# Mutations in an antibody Fv directed at PZ12b

A lysine, flanked on its helix by acidic and aromatic side chains, sits at the centre of the site examined here on the bacterial protein PZ12b. The binder is an antibody Fv, numbered sequentially along each chain. Every structure and outcome comes from computation, and nothing is measured in the laboratory.

Target sequence: MKKLTTTKRFLKHYKKRVSDKDDEIFKYVVDKLLKGGKLERKFRDHQLSGDLREFRECHLKNDLLLIYQAFEDEIRLIDIGSHAQLFR

Starting design: VH: QVQLQQPGAELVKPGTSMKLSCKASGYTSILDDNHWVKQRPGQGLEWIGMIALFSGKIKYNENFKSKATLTVDKSSSTAYMQFSSLTSEDSAVYYCVRTKFIPERIISLIDYWGQGTTLTVSS VL: DIVLTQSPASLAVSLGQRATISCRASESLYDDGHNDLHWYQQKPGQPPKLLIFRASNLQSGIPVRFSGSGSRTDFTLTINPVEADDVATYYCHQLQDHISTFGSGTKLEIK

Structure prediction before any mutation:
């Protein structure tokens, strides 16, 4: 099972942007990533392109996106929010 | 499995403050939430509040907001509940409780209970 | 805030008979295809133990004579047949949006 780390930005945005109702799907996705498992197609997990290619993105729901990095022994949570909040 | 270690008993005087500890050992997850539950002798269970280990998010029962403060030390996997200004009505067993996240059901359940700390507030 | 009302407060049942305990929620506990009502057993001097989760799912290691039913606001714990080991207080419980509520409890005795 991989180590979980976060940025301060992630924690700040998590508290503002993730409702109590979204908490369990967030835990599901993170637990799966920590175990090195594949996310189901509905989460639309993919590598970002261009200057952001070191990051991955998945969808917890239609307009709630998780930005993260996956390393051999670590999952690092970078940011969370709507597409508008993350990309302007 | 996780095990929750609490002091067995505490005896304190009215008007003091104190902090109860709950140290987790065994399998632990930063995704788990820690809850506190009060039970007076011969009475039912009262939920006090919770603190999420991952985010530090806290929720309180309205009746306990002015009485209790919840904190957590992530590095030691220890949860704390601090009382303000104790009275004899605070005498009870206090359970430390952890949720278990069940991924195949996508649910957090209150499943791991400490043995409880018996707090006696007496002059 | 969700309130859970249990009935009866106490119940005396003969060995081998059926015990039925009710829990009514002030709001529907139905969420995303599930009813988020749970049942716990507490014996004297012990912490509570989970029996049933999501209304009807039996926790691992719990005897099949325990069962749960109901939906939305009205839920039932059934013990059939009642055995001597079942003398305890039973609580219904909900945990939605990080807010937890316990019912007032039902004390089961053998008559």
């Amino acid at each position: 099972m991989k180590k979980l780390t976060t940025t301060k930005r992630f924690l700040k945005h998590y508290k503002k942007r993730v409702s109590d109702k979204d908490d369990e799907i967030f835990k599901y996705v993170v637990d799966k990533l920590l175990k090195g498992g594949k996310l189901e197609r509905k989460f639309r997990d993919h590598q970002l392109s261009g200057d952001l290619r070191e990051f991955r993105e998945c969808h917890l729901k239609n307009d709630l996106l998780l930005i993260y990095q996956a390393f051999e022994d670590e999952i690092r949570l970078i940011d969370i929010g709507s597409h508008a909040q993350l990309f302007r | 499995q996780v095990q929750l270690q609490q002091p067995g008993a505490e005896l304190v005087k009215p008007g003091t403050s104190m902090k109860l500890s709950c140290k987790a050992s065994g399998y632990t997850s930063i995704l788990d939430d820690n809850h506190w539950v009060k039970q007076r002798p011969g009475q039912g269970l009262e939920w006090i509040g919770m603190i999420a280990l991952f985010s530090g998010k806290i929720k309180y029962n309205e009746n306990f907001k002015s009485k209790a403060t919840l904190t957590v030390d992530k590095s030691s996997s220890t949860a704390y509940m601090q009382f303000s200004s104790l009275t004899s009505e605070d005498s009870a067993v206090y359970y430390c409780v952890r949720t278990k996240f069940i991924p195949e059901r996508i649910i957090s359940l209150i499943d791991y209970w400490g043995q409880g700390t018996t707090l006696t507030v007496s002059s | 805030d969700i309130v859970l009302t249990q009935s009866p407060a106490s119940l005396a049942v003969s060995l081998g008979q059926r015990a039925t305990i009710s829990c009514r929620a002030s709001e529907s506990l139905y969420d995303d295809g599930h009813n988020d009502l749970h049942w716990y057993q507490q014996k004297p001097g012990q912490p509570p133990k989970l029996l049933i989760f999501r209304a009807s799912n039996l926790q691992s290691g719990i005897p099949v004579r325990f069962s749960g039913s109901g939906s939305r606001t009205d839920f039932t714990l059934t013990i059939n047949p009642v055995e001597a080991d079942d003398v305890a207080t039973y609580y219904c419980h909900q945990l939605q949006d990080h807010i937890s509520t316990f019912g007032s409890g039902t004390k089961l005795e053998i008559k």

That central lysine is the target's Lys27, which initially forms a salt bridge with heavy-chain Asp33. Nearby, heavy-chain Phe54 rests among the target's Leu4, Phe10, Phe26 and other nonpolar residues. Each trial modifies the current lead, initially the starting design, and is compared with it.

## 1. Heavy-chain 101 and 106

The variant with glutamate in place of heavy-chain Phe101 and asparagine in place of Ile106 shows far poorer predicted binding. The original CDR-H3 residues flank the target's Tyr28, with Phe101 also against Lys27 and Ile106 against Glu24 and Ile25. The variant cannot be placed reliably, perhaps because polar groups cover this surface badly.

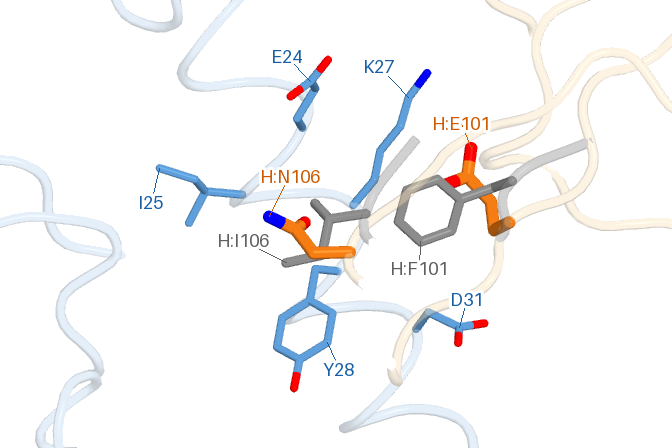
Heavy-chain Glu101 and Asn106 near the target's Glu24, Lys27 and Tyr28, with old side chains gray, new ones orange and target residues blue. Each close-up shows one of several predicted models, with close polar atoms joined by dashes; some don't hold up in repeat predictions, and the text doesn't count them.

## 2. Heavy-chain 103, 106 and 108

What threonine in place of heavy-chain Pro103, with valine in place of both Ile106 and Ser108, does to predicted binding is reduce it. Val106 falls short of the target's Ile25, and Val108 loses serine's backbone hydrogen bond to Glu24. Either loss could matter, while position 103 remains peripheral.

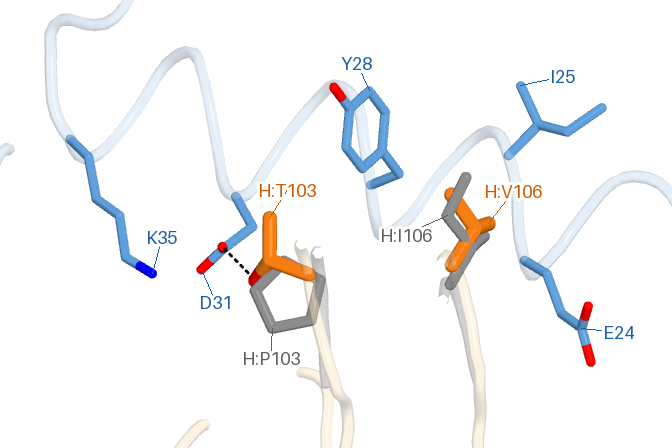
Heavy-chain Val106 and Thr103 with the target's Ile25 and Tyr28.

## 3. Heavy-chain 30 and 59

When introduced together, alanine in place of heavy-chain Ile30 and arginine in place of Lys59 have essentially no predicted effect on binding. Position 30 only grazes the target's Leu4 either way, and arginine preserves the positive charge that pairs with Asp20. The lead is retained.

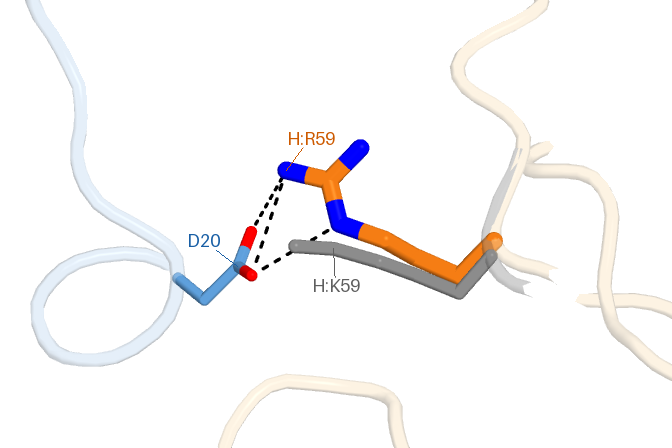
Heavy-chain Arg59 with the target's Asp20.

## 4. Heavy-chain 31 and 108

Computationally, the binder carrying glutamate in place of heavy-chain Leu31 and tyrosine in place of Ser108 binds very unfavorably compared with the current lead. Leu31, in CDR-H1, lies against the target's Lys27, Val30 and Asp31, and Ser108 bonds to Glu24. No dependable complex emerges; added charge beside these acids and added bulk are both plausible causes.

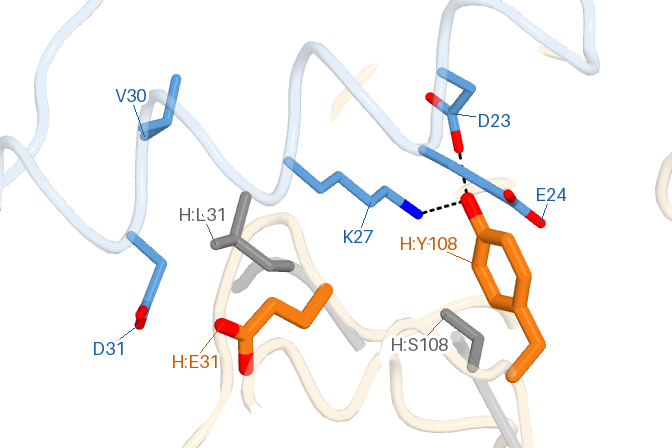
Heavy-chain Glu31 and Tyr108 near the target's Glu24, Val30 and Asp31.

## 5. Heavy-chain 55 and 107

With asparagine in place of heavy-chain Ser55 and tryptophan in place of Ile107, the variant is predicted to bind much more weakly. Asn55 gives up serine's packing on the target's Tyr14 and backbone hydrogen bond to Lys15, while position 107 still only brushes Glu24. Heavy-chain Phe54 also leaves the target's Leu4 and Thr6, suggesting that CDR-H2 sits less snugly.

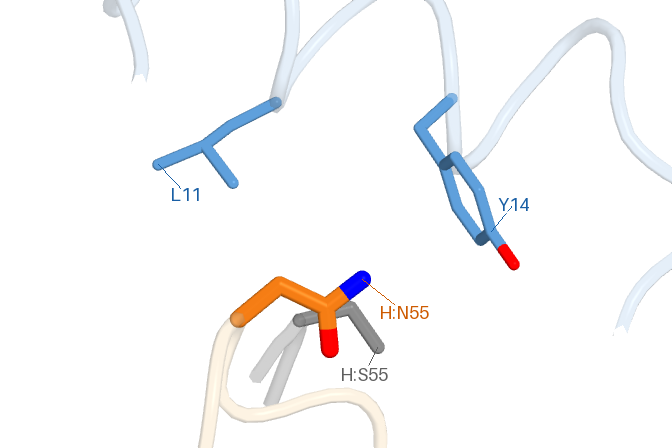
Heavy-chain Asn55 with the target's Leu11 and Tyr14.

## 6. Heavy-chain 30 and 34, light-chain 96

Valine in place of heavy-chain Ile30, glutamine in place of heavy-chain Asn34 and leucine in place of light-chain Gln96 keep predicted affinity at about baseline. Position 30 again skims the target's Leu4, and the others make no lasting target contact, which probably explains the tolerance. None is carried forward.

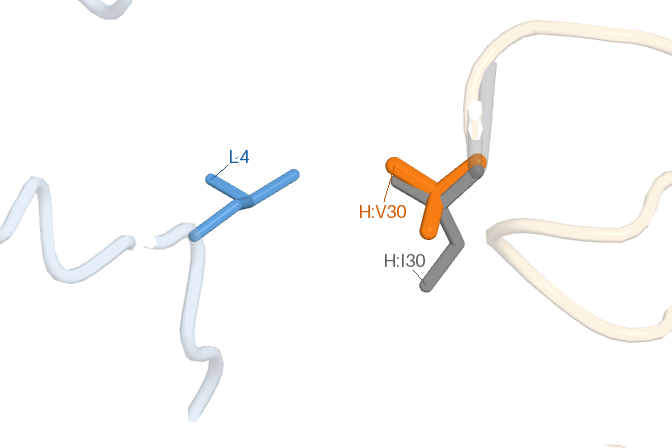
Heavy-chain Val30 with the target's Leu4.

## 7. Heavy-chain 31, light-chain 99

The variant with tryptophan in place of heavy-chain Leu31 and proline in place of light-chain Ile99 shows better predicted binding. Trp31 keeps leucine's contacts, reaches the target's Phe26 and adds a hydrogen bond to Asp31. An indole, with its broad face and donor nitrogen, suits such a mixed surface, although Pro99 may help indirectly without engaging the target.

Elsewhere, heavy-chain Ser108 gains a hydrogen bond to the target's Glu24, heavy-chain Lys57 trades Asp20 for Tyr14, and light-chain His98 releases Asp23. This variant becomes the current lead.

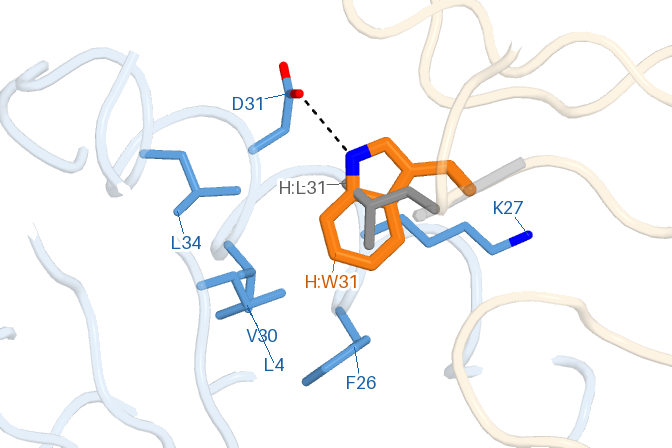
Heavy-chain Trp31 with the target's Phe26, Lys27, Val30 and Asp31.

## 8. Heavy-chain 54, 55 and 106

Asparagine in place of heavy-chain Phe54, glutamine in place of Ser55 and arginine in place of Ile106 reduce predicted binding sharply. Asn54 abandons the target's Leu4, Thr6, Phe10 and Phe26, whereas Gln55 still meets Tyr14. Arg106 exchanges packing on Glu24 and Ile25 for a salt bridge to Glu40, close to the like-charged Lys42. The new ion pair seemingly cannot repay the lost nonpolar contact.

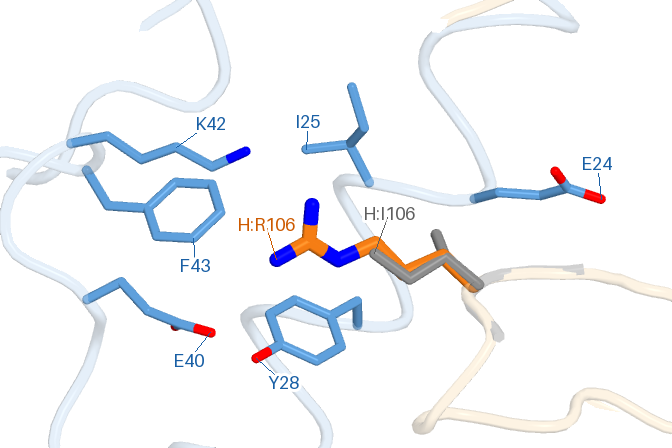
Heavy-chain Arg106 with the target's Tyr28, Glu40 and Lys42.

## 9. Heavy-chain 59, 101 and 107

When introduced into the current lead, arginine in place of heavy-chain Lys59, glycine in place of Phe101 and proline in place of Ile107 impair predicted binding. Arg59 keeps the salt bridge to the target's Asp20, and Pro107 settles against Glu24. Glycine, however, forfeits the ring's packing on Glu24, Lys27 and Tyr28, and heavy-chain Ile106 slips off the target's Glu24 and Ile25, a likely source of the decline.

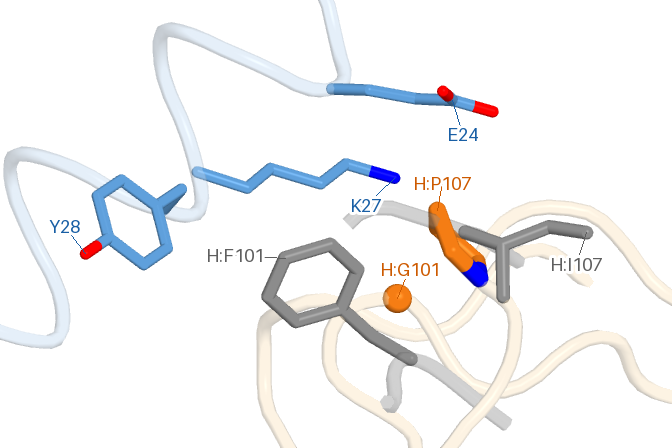
Heavy-chain Gly101 and Pro107 with the target's Glu24, Lys27 and Tyr28.

## 10. Heavy-chain 56, 103 and 106

Computationally, the binder carrying arginine in place of heavy-chain Gly56, valine in place of Pro103 and threonine in place of Ile106 compares unfavorably with the current lead. Position 56 stays marginal to the target's Lys15, Val103 packs more closely on Tyr28 and Asp31, and Thr106 retains isoleucine's partners. Apart from a hydrogen bond lost between heavy-chain Ser108 and the target's Glu24, the contacts explain little.

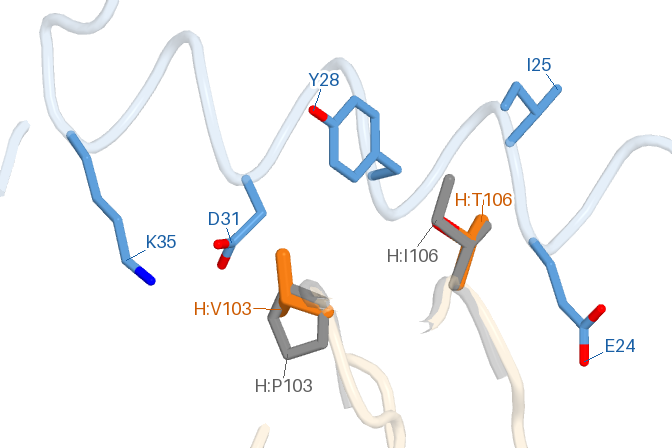
Heavy-chain Thr106 and Val103 with the target's Ile25, Tyr28 and Asp31.

## 11. Heavy-chain 57, 59 and 101

With tyrosine in place of both heavy-chain Lys57 and Lys59, and histidine in place of Phe101, the variant is expected to bind far more weakly. The Fv docks differently: the tyrosines move toward the target's Lys42, away from the lysines' partners Tyr14, Val18 and Asp20, and His101 leaves Tyr28 to graze Lys35. Removing positive charge opposite an acidic stretch may help unseat it.

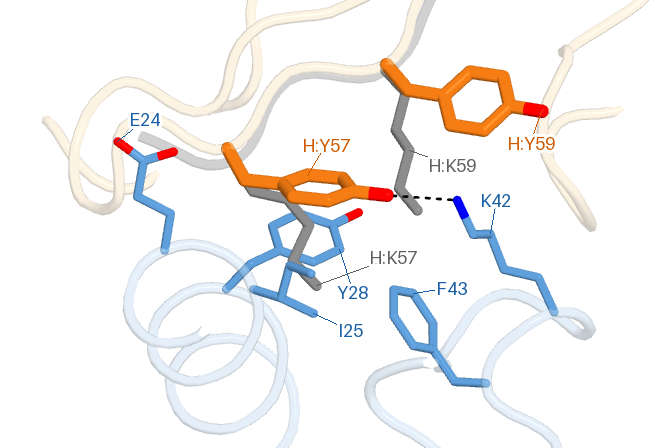
Heavy-chain Tyr57 and Tyr59 near the target's Ile25, Tyr28 and Lys42, with the old binder laid onto the new pose.

## 12. Heavy-chain 31 and 103

Tyrosine in place of heavy-chain Trp31 and alanine in place of Pro103 lower predicted affinity greatly. Tyr31 still lies on the target's Lys27, Val30 and Asp31, but loses Phe26 and the hydrogen bond to Asp31. Position 103 hardly engages the target in either form, though proline may stiffen its loop.

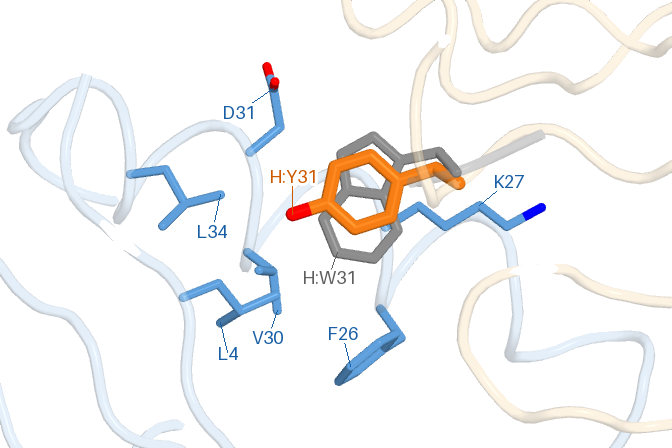
Heavy-chain Tyr31 with the target's Phe26, Val30 and Asp31.

## 13. Heavy-chain 33 and 57, light-chain 98

The variant with glutamate in place of heavy-chain Asp33, glutamine in place of heavy-chain Lys57 and valine in place of light-chain His98 shows poorer predicted binding. Glu33 preserves the salt bridge to the target's Lys27. Gln57 keeps Lys15 but loses Tyr14 and the Val18 backbone, and Val98 cannot replace histidine's hydrogen bond to Asp20, so the cost probably arises at this polar edge.

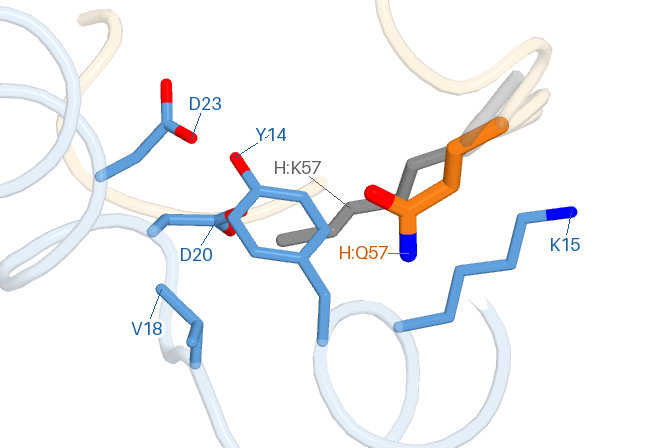
Heavy-chain Gln57 with the target's Tyr14, Lys15 and Val18.

## 14. Heavy-chain 33 and 107

Tyrosine in place of both heavy-chain Asp33 and Ile107 cuts predicted binding severely. Tyr33 hydrogen-bonds to the target's Asp23, removing a close approach of like charges but sacrificing the salt bridge to Lys27. Tyr107, like isoleucine, scarcely reaches Glu24. The missing ion pair and the added bulk could each contribute.

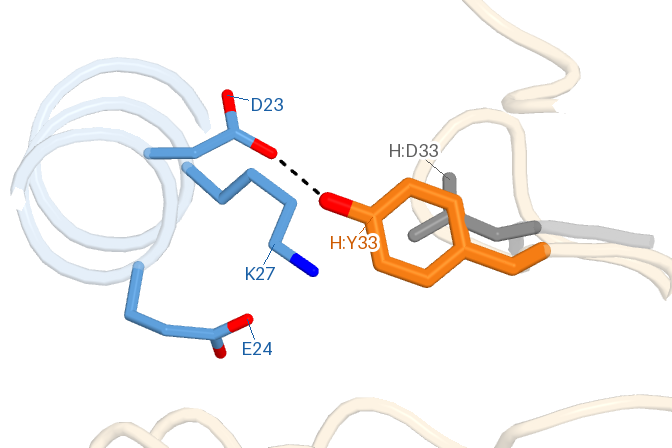
Heavy-chain Tyr33 with the target's Asp23 and Lys27.

## 15. Heavy-chain 110 and 111, light-chain 98

When introduced together, phenylalanine in place of heavy-chain Ile110, lysine in place of heavy-chain Asp111 and lysine in place of light-chain His98 improve predicted binding. Neither heavy-chain position steadily contacts the target, and Lys98 packs on the target's Asp20 without histidine's hydrogen bond. The contacts do not explain the gain, though a more positive binder may suit the site's acidic residues. All three mutations enter the current lead.

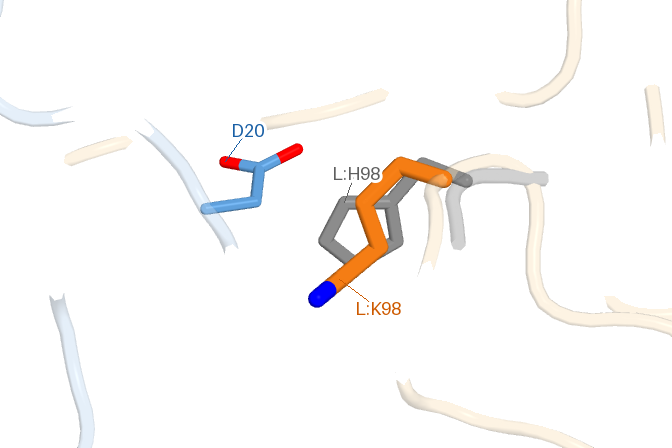
Light-chain Lys98 with the target's Asp20.

## 16. Heavy-chain 106 and 108

Computationally, the binder carrying alanine in place of both heavy-chain Ile106 and Ser108 binds less favorably than the current lead. Ala106 retains the target's Tyr28 but loses Glu24 and Ile25. Ala108 keeps the backbone hydrogen bond to Glu24 but lacks the hydroxyl for the other, so both truncations plausibly loosen CDR-H3.

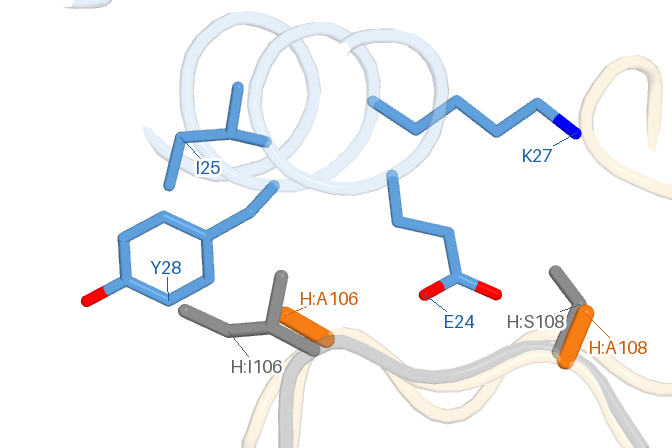
Heavy-chain Ala106 and Ala108 with the target's Glu24, Ile25 and Tyr28.

## 17. Heavy-chain 31 and 107

With tyrosine in place of both heavy-chain Trp31 and Ile107, the variant is predicted to bind much more weakly. Tyr31 does hydrogen-bond to the target's Asp31 here, yet again misses Phe26, suggesting that the indole's reach matters. Tyr107 remains at the fringe of Glu24, and heavy-chain Ser108 loses its backbone bond to that residue, so the loss cannot be assigned to position 31 alone.

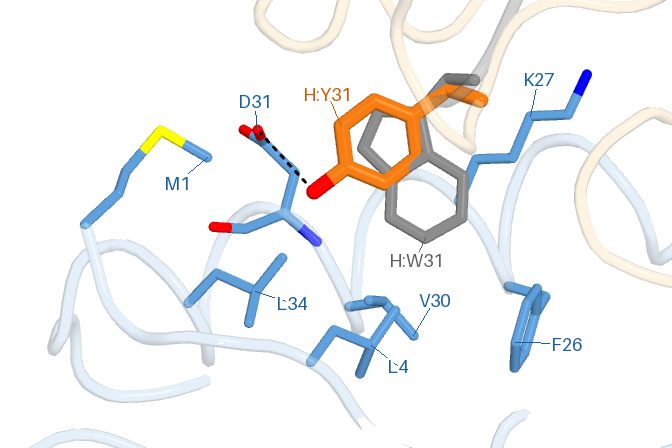
Heavy-chain Tyr31 with the target's Phe26, Lys27 and Asp31.

## 18. Heavy-chain 101 and 106

Tyrosine in place of heavy-chain Phe101 and leucine in place of Ile106 lower predicted affinity. Tyr101 gains hydrogen bonding to the target's backbone but stops packing on Tyr28, Leu106 misses Ile25, and heavy-chain Ser108 loses its backbone bond to the target's Glu24. Even conservative replacements appear to disturb the fit along this helix.

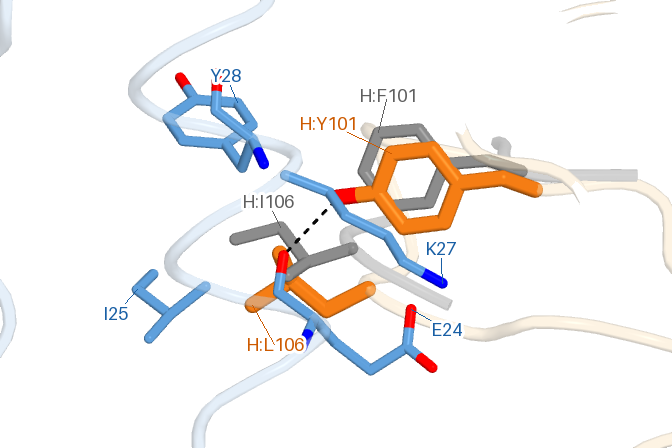
Heavy-chain Tyr101 and Leu106 with the target's Glu24, Ile25 and Tyr28.

## The final design and what the target favors

The best design overall comes from trial 15 and carries heavy-chain Trp31, Phe110 and Lys111 with light-chain Pro99 and Lys98. It is predicted to bind better than the starting design, through a confidently modelled interface.

Final design: VH: QVQLQQPGAELVKPGTSMKLSCKASGYTSIWDDNHWVKQRPGQGLEWIGMIALFSGKIKYNENFKSKATLTVDKSSSTAYMQFSSLTSEDSAVYYCVRTKFIPERIISLFKYWGQGTTLTVSS VL: DIVLTQSPASLAVSLGQRATISCRASESLYDDGHNDLHWYQQKPGQPPKLLIFRASNLQSGIPVRFSGSGSRTDFTLTINPVEADDVATYYCHQLQDKPSTFGSGTKLEIK

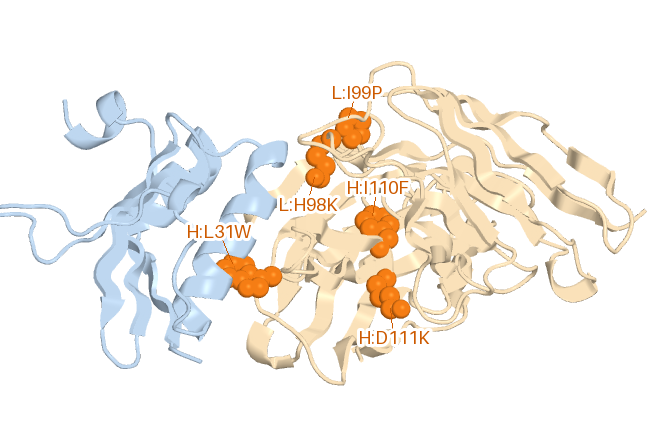
The final complex, with the target pale blue, the binder pale orange and side chains that differ from the start as orange spheres.

Because mutations are always combined, individual preferences are inferences. The predictions favor large nonpolar side chains at the core: heavy-chain Trp31 spanning the target's Phe26 and Asp31, heavy-chain Phe54 against its Leu4, Phe10 and Phe26, and heavy-chain Phe101 and Ile106 around its Tyr28.

Around that core, they favor an acid at heavy-chain 33 for the target's Lys27, serines at heavy-chain 55 and 108 for its Tyr14 and Glu24, and basic residues at heavy-chain 57 and 59 and light-chain 98 near its Asp20 and Asp23. Heavy-chain 30 tolerates smaller nonpolar residues. The predictions argue against shrinking the core side chains or making them polar, against removing the paired charges, and against bulky aromatics at heavy-chain 107 and 108.